# Shaping a nanobody against LpoB

The target is the bacterial penicillin-binding protein activator LpoB: MKKILTLTMLFALASCGGFQAERVSGDTSDEKSLEITDAWVTRDTENSVETVIQKMKQHKGFKNYLLKLGRRPKVFVAEFSNQTAEPYFPSDDISDEFLTQLSESGEYILIDASAREALLKEIQYQNDGMVSPAEAKKIGNAAGADIMIFGNVRMQPRSRSGKTLKEYTMNIRMTDISRGVEVMRTRTRVNKYSEKSKVGW

The starting binder was a 114-residue nanobody: QVQLVESGGGLVQAEGSLRLSCLVSGDTFSGKALGWYRQAPGKQREFVARITTKGTKSYADSVRGRFTISKDNSKKTLYLQMGSLQPEDTAVYYCRLSDRGSYWGQGTQVTVSS

A model of the two together, with the target as the first chain:
Amino acid sequence: MKKILTLTMLFALASCGGFQAERVSGDTSDEKSLEITDAWVTRDTENSVETVIQKMKQHKGFKNYLLKLGRRPKVFVAEFSNQTAEPYFPSDDISDEFLTQLSESGEYILIDASAREALLKEIQYQNDGMVSPAEAKKIGNAAGADIMIFGNVRMQPRSRSGKTLKEYTMNIRMTDISRGVEVMRTRTRVNKYSEKSKVGW
Amino acid sequence: QVQLVESGGGLVQAEGSLRLSCLVSGDTFSGKALGWYRQAPGKQREFVARITTKGTKSYADSVRGRFTISKDNSKKTLYLQMGSLQPEDTAVYYCRLSDRGSYWGQGTQVTVSS
Repeated sequence: MKKILTLTMLFALASCGGFQAERVSGDTSDEKSLEITDAWVTRDTENSVETVIQKMKQHKGFKNYLLKLGRRPKVFVAEFSNQTAEPYFPSDDISDEFLTQLSESGEYILIDASAREALLKEIQYQNDGMVSPAEAKKIGNAAGADIMIFGNVRMQPRSRSGKTLKEYTMNIRMTDISRGVEVMRTRTRVNKYSEKSKVGW
Repeated sequence: QVQLVESGGGLVQAEGSLRLSCLVSGDTFSGKALGWYRQAPGKQREFVARITTKGTKSYADSVRGRFTISKDNSKKTLYLQMGSLQPEDTAVYYCRLSDRGSYWGQGTQVTVSS
């Protein structure tokens, strides 16, 4: 990845040249970072969770659900699944950030932390880290929740115009516990360039 | 390696005040997300306050208006000013620094007597 490098002349210096790390948006909800790094960092977590929550709030299915419910929903947030090829990808931090931003909004009632921890151990996740309607209904009823939110993060490497990038996609879905049906799903993307631009490396 | 050392805890009477400090040593301080968490006996660790990577401050509802988070980049220190303390605030308070993952301090005990 190379973005506005004064190093455009470096092809003469670096026989093993490469790309500079750069964050580039992949869709309208993605965010561009000015930091020079190819790894997922806390700012990516903060921004992607913020974007996904905004898309959730604007979703017509969720708006209709809230109108019918007529009160603040009691929400169970499952652990986000790491579906990337990166075993140390910080999906726990994504779950924590999601809970934190929901709490800060004042629009939701979160399940008690101790009860959530106990019930998280009982969830039977699908292979993609999502939760079936039947399982969501079981866990959500045990938690006394109105809705369950769950999701995953995937990553795909892509090559384009001589650059290699990591395309991360954060997916979320929401299930109405009382009816056992999907209320909404949405996603956001974060693109990170693989940096290989080196001078003398 | 990044290390976090909390200080400033202790015993205080209800309605009292304390200021917690968290000294960050190691590589870098600026541009990180920083926060305070607490764990009362028999309970899970819970969020108290944070400064996001963008500098935005946020607080748990239970402490909003009573606690103030701040930092001093030159001293690499995160602060929590705690006012109007109540017995429910009794806990071990942990400092957190987050970048690619989380770093935690060992905690400092705060005990609020009635």

Residues are numbered sequentially along each chain, without an antibody numbering scheme. Every structure and binding effect described here was computed, and nothing was measured.

The site on LpoB was largely helical and rich in acidic residues. One stretch presented T42, R43, E46 and N47, and another presented D93, E97, T100 and E104. The nanobody met them with CDR2 and CDR3, while its framework residues F47 and Q44 rested against target T100 and a patch formed by A113, S114 and E117.

Each design was made from, and compared with, the best one so far, called the reference. Mutations always refer to the binder.

## 1. R50->E

With R50->E in CDR2, predicted binding was far weaker. The arginine had formed salt bridges with target E97 and E104 and lain against T100, whereas the mutant had no reliable docked position. Placing a negative charge beside two glutamates probably turned attraction into repulsion. The starting design remained the reference.

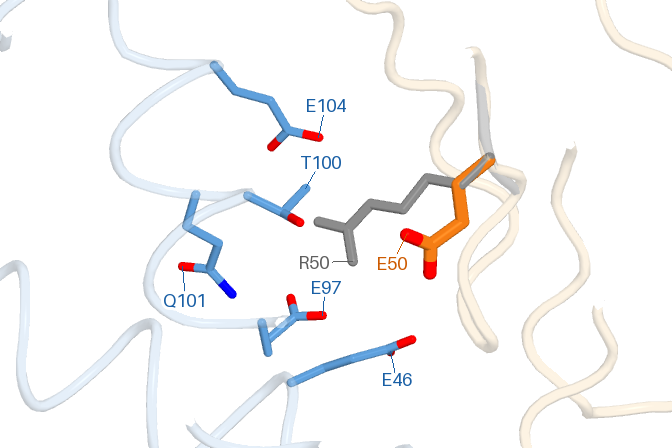
R50->E overlaid on the reference pose near target E97, T100 and E104, with the old side chain gray, the new one orange and target residues blue. Only one of the repeated predictions is pictured each time, with dashes for its possible hydrogen bonds; the description keeps to bonds found in a majority of the models.

## 2. T52->H

T52->H, also in CDR2, came out far behind in the prediction and was dropped. The threonine had sat against target E46, and with histidine the complex could not be modelled with confidence. The ring may be too large for a space that suits a compact side chain.

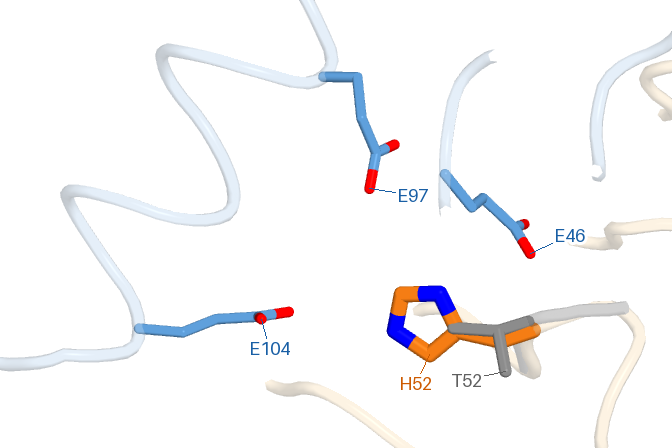
T52->H overlaid on the reference pose, with target E46, E97 and E104.

## 3. S98->I and S102->T

The CDR3 pair S98->I and S102->T ranked far worse and was discarded. Binder S98 had hydrogen-bonded to target T42 through both side chain and backbone, while S102 only grazed target D93. No dependable pose emerged. Losing the hydroxyl at 98 was the likelier cause, but this design could not separate the two mutations.

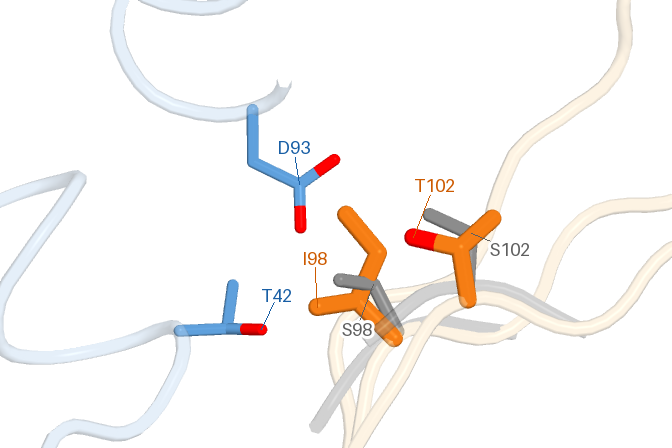
S98->I and S102->T overlaid on the reference pose, with target T42 and D93.

## 4. R50->N

R50->N was computed to be strongly unfavorable, so the reference stood. Asparagine is neutral and short, unable to reproduce the salt bridges to target E97 and E104, and the binder's placement became uncertain. Since both neutral and acidic replacements did badly, repulsion cannot be the whole story. The position appears to need arginine's positive charge, its reach, or both.

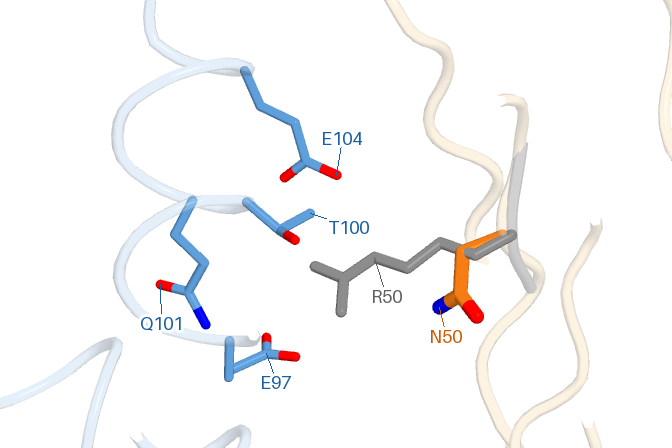
R50->N overlaid on the reference pose, with target E97, T100, Q101 and E104.

## 5. D99->K

Predicted binding was weaker with D99->K in CDR3, and the mutation was not kept. The aspartate's hydrogen bonds with target T42 had involved backbone atoms, which lysine also has, yet the mutant gave no trustworthy pose. The old contacts do not readily explain this, though the side chain may help hold the loop in shape.

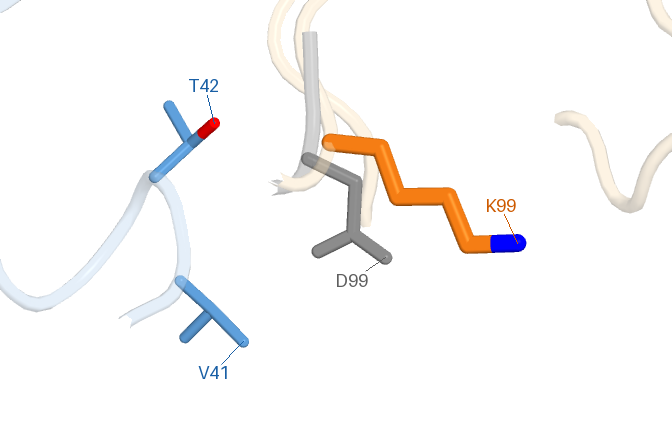
D99->K, with target V41 and T42.

## 6. R100->G

R100->G in CDR3 ranked about level with the reference, which stayed in place. The arginine had brushed several target residues, including A39, W40 and V41. Glycine made a backbone hydrogen bond to target T42 and binder F47 gained contact with target E104, but binder D99 lost its backbone-to-backbone bond with T42. These changes may have cancelled out, and the long side chain seemed dispensable.

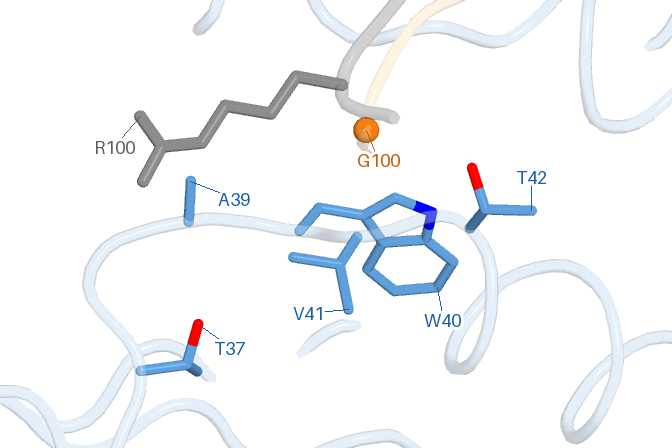
R100->G, with target T37, A39, W40, V41 and T42.

## 7. S98->I

On its own, S98->I fell far behind in the prediction and was set aside. The serine's hydrogen bonds to target T42 gave way to an unresolved binding pose, showing that this mutation was enough to account for design 3. Isoleucine lacks a hydroxyl and adds hydrophobic bulk, and either could disturb a close polar contact.

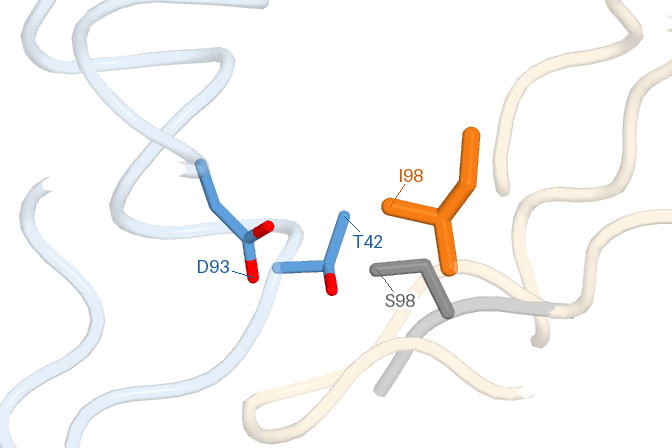
S98->I overlaid on the reference pose, with target T42 and D93.

## 8. T53->I and D99->E

Combining T53->I in CDR2 with D99->E in CDR3 made predicted binding much weaker, and neither was retained. Binder T53 had nestled against target T42, R43 and E46, hydrogen-bonding to the last two through side chain and backbone. Binder D99 had bonded to T42. The mutant could not be placed reliably. Removing the threonine hydroxyl is a plausible cause, but position 99 had already proved sensitive, so the blame cannot be assigned.

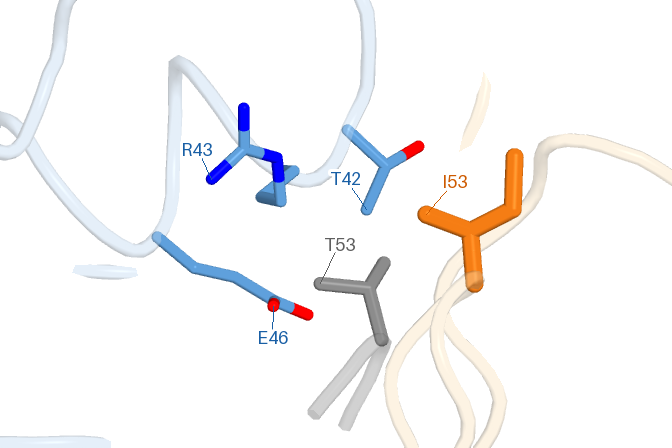
T53->I, with target T42, R43 and E46.

## 9. Y59->N

Y59->N in CDR2 came out ahead in the prediction and became the reference. The tyrosine had made no consistent contact with LpoB, and the asparagine only skimmed target E104. Binder F47 also gained contact with E104, but that had happened in design 6 without benefit. The contacts therefore leave the gain largely unexplained.

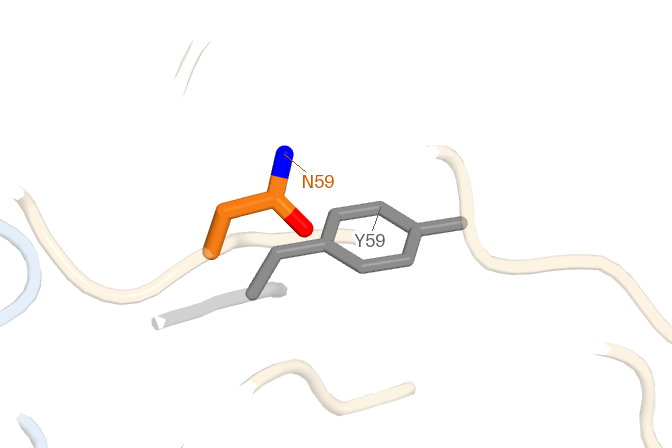
Y59->N, with no target residue near enough to be drawn.

## 10. S58->N

Next door in CDR2, S58->N ranked far worse and was not carried forward. The serine had pressed against target E104 and hydrogen-bonded to it. Asparagine can also donate hydrogen bonds, yet no convincing complex was found, suggesting that its larger side chain did not fit.

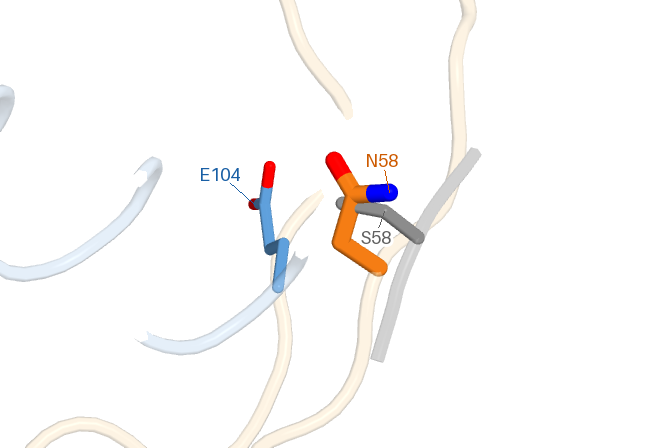
S58->N, with target E104.

## 11. A33->S and S102->N

Predicted binding was stronger with A33->S in CDR1 and S102->N in CDR3, and both joined the reference. Binder A33 had only lightly touched target T42 and E46, whereas serine hydrogen-bonded to E46. At 102, asparagine turned a glancing contact with target D93 into a hydrogen bond. Binder R50 added a salt bridge to E46, while binder R96 lost its bridge to D93.

Both new side chains offered a donor to a nearby carboxylate, which suits this acidic surface, although the credit belongs to the pair.

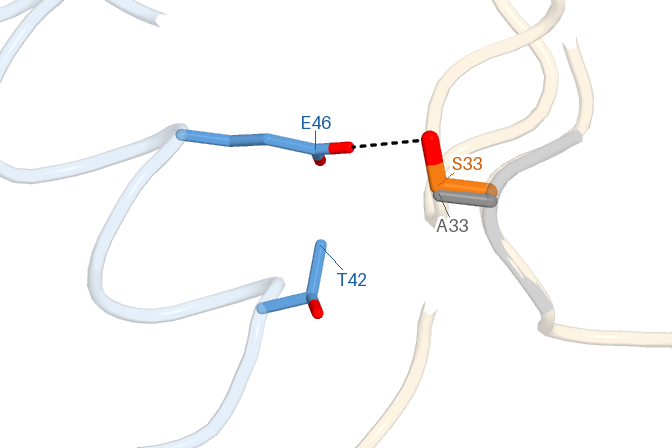
A33->S, with target T42 and E46.

## 12. N59->Y and N102->S

The double reversion N59->Y and N102->S was computed to be unfavorable, so both asparagines stayed. Position 59 lost its light contacts with target S103 and E104, and position 102 no longer hydrogen-bonded to target D93. A salt bridge that the reference made between binder D61 and target R72 also disappeared. S33 alone was not enough to hold the level reached, but the cost of each reversion was not isolated.

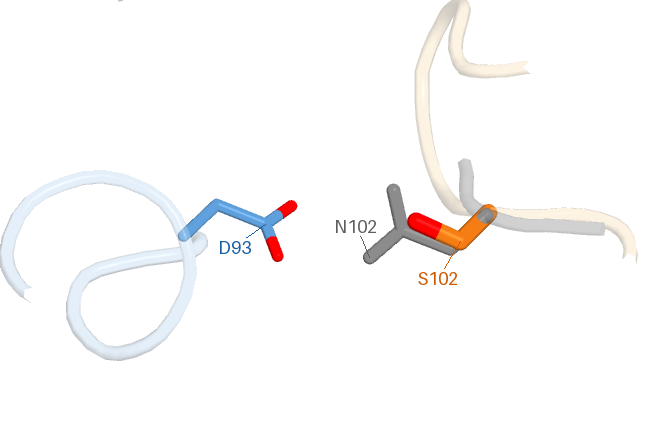
N102->S, with target D93.

## 13. S58->G

S58->G in CDR2 ranked far better and became the new reference. Glycine gave up the serine's hydrogen bond to target E104 and kept only a faint contact, while binder framework residue R64 gained a hydrogen bond to the backbone of target S103.

Together with the asparagine result, this suggests that room mattered more here than a hydrogen bond. Removing the side chain may have let the binder settle closer to the helix, or allowed a more suitable backbone shape.

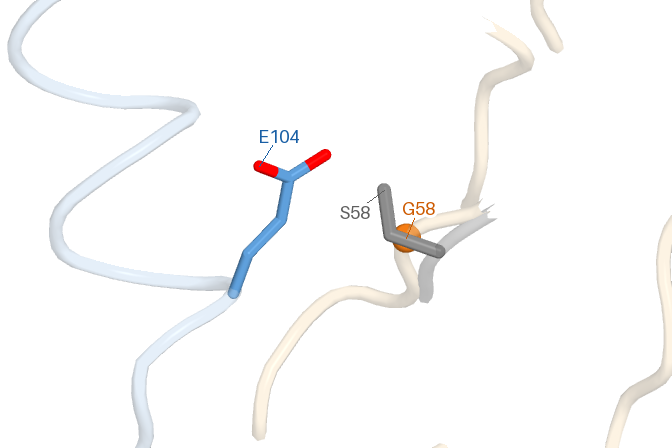
S58->G, with target E104.

## 14. S98->L

With S98->L in CDR3, predicted binding was much weaker, and serine was kept. It had both touched and hydrogen-bonded to target T42, while leucine left the docking in doubt. Leucine branches farther from the backbone than isoleucine, so the shared problem was probably bulk or the missing hydroxyl, rather than one particular shape.

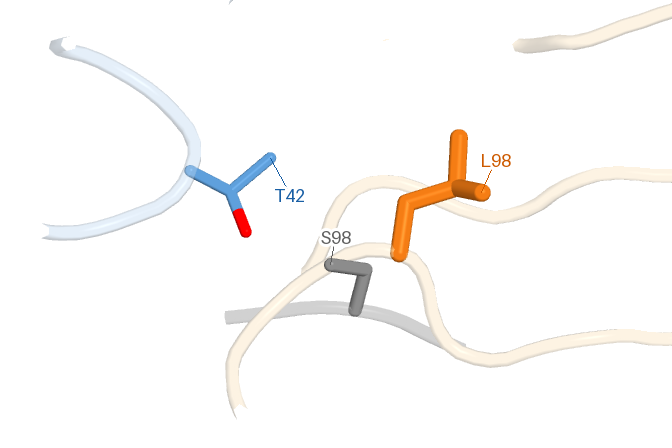
S98->L overlaid on the reference pose, with target T42.

## 15. G58->Y and R100->W

G58->Y in CDR2 and R100->W in CDR3 together came out far behind in the prediction, leaving the reference unchanged. The glycine had just reached target E104, and the arginine had lain against target A39 and V41. With two aromatic rings in their place, no stable pose was identified. Crowding at 58 would fit the earlier results, though tryptophan may also have contributed.

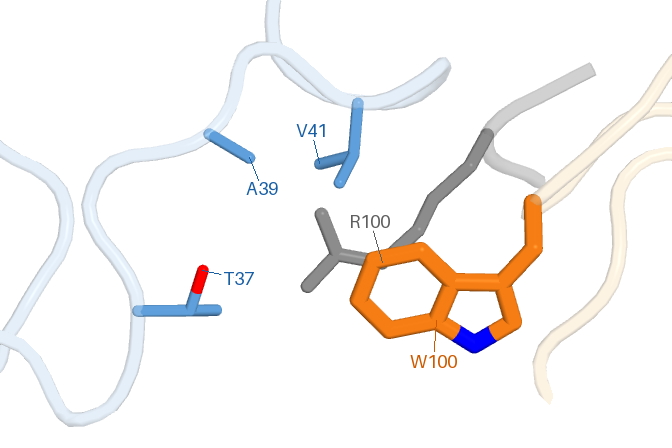
R100->W overlaid on the reference pose, with target T37, A39 and V41.

## 16. T52->I

T52->I in CDR2 was computed to be highly unfavorable and was dropped. Threonine had rested against target E46, and the isoleucine mutant had no credible docked arrangement. Isoleucine keeps threonine's branching but is larger and nonpolar. As histidine also did badly, a tight size limit seems likely, with a possible role for the hydroxyl.

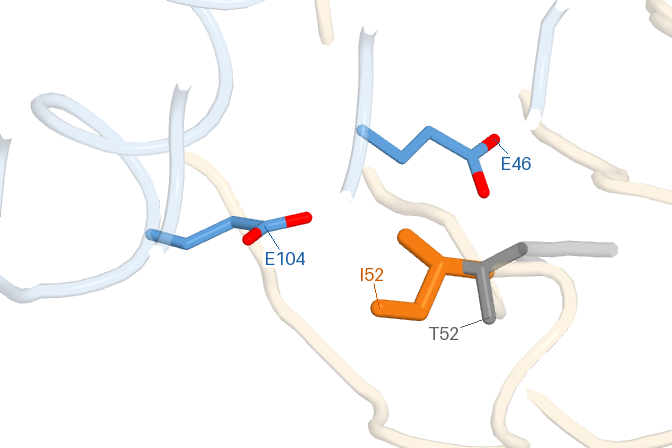
T52->I overlaid on the reference pose, with target E46 and E104.

## The resulting nanobody

The best was design 13, carrying A33->S, S58->G, Y59->N and S102->N. It ranked far better than the start, and its interface was predicted with confidence.

Its sequence: QVQLVESGGGLVQAEGSLRLSCLVSGDTFSGKSLGWYRQAPGKQREFVARITTKGTKGNADSVRGRFTISKDNSKKTLYLQMGSLQPEDTAVYYCRLSDRGNYWGQGTQVTVSS

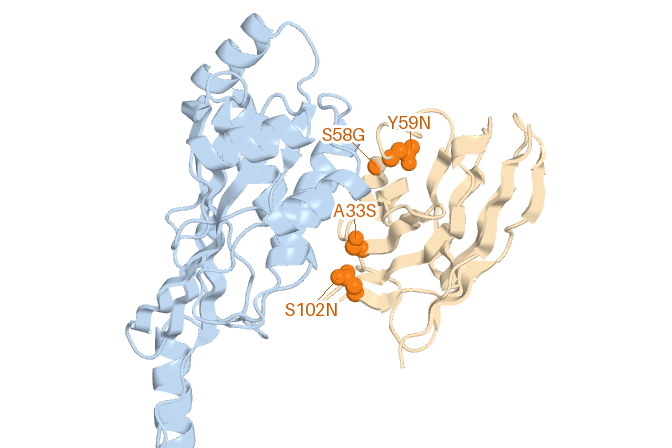
The final complex, with the target pale blue, the binder pale orange and side chains that differ from the start as orange spheres.

## What LpoB wants from a binder

The predictions favor a long, positive side chain at binder position 50, where arginine bridged target E46, E97 and E104. Around target T42, R43 and E46, they favor small polar residues: threonine at 52 and serine at 98, along with the hydrogen-bonding T53, which was never changed alone. Aspartate was preferred to lysine at 99, while R100 could give way to glycine with little effect.

Near target E104, the predictions favor glycine at binder 58 and asparagine over tyrosine at 59. The donors S33 and N102, facing target E46 and D93, helped as a pair. The binder's framework completed the modelled interface, with F47 on target T100 and E104, Q44 on the A113 patch, D61 paired with R72, and R64 bonding to the backbone of S103 and E104, though none of these was mutated.

The changes to avoid, according to the predictions, are acidic or short neutral residues at 50, larger side chains at 52 and 58, and bulky hydrophobic ones at 98.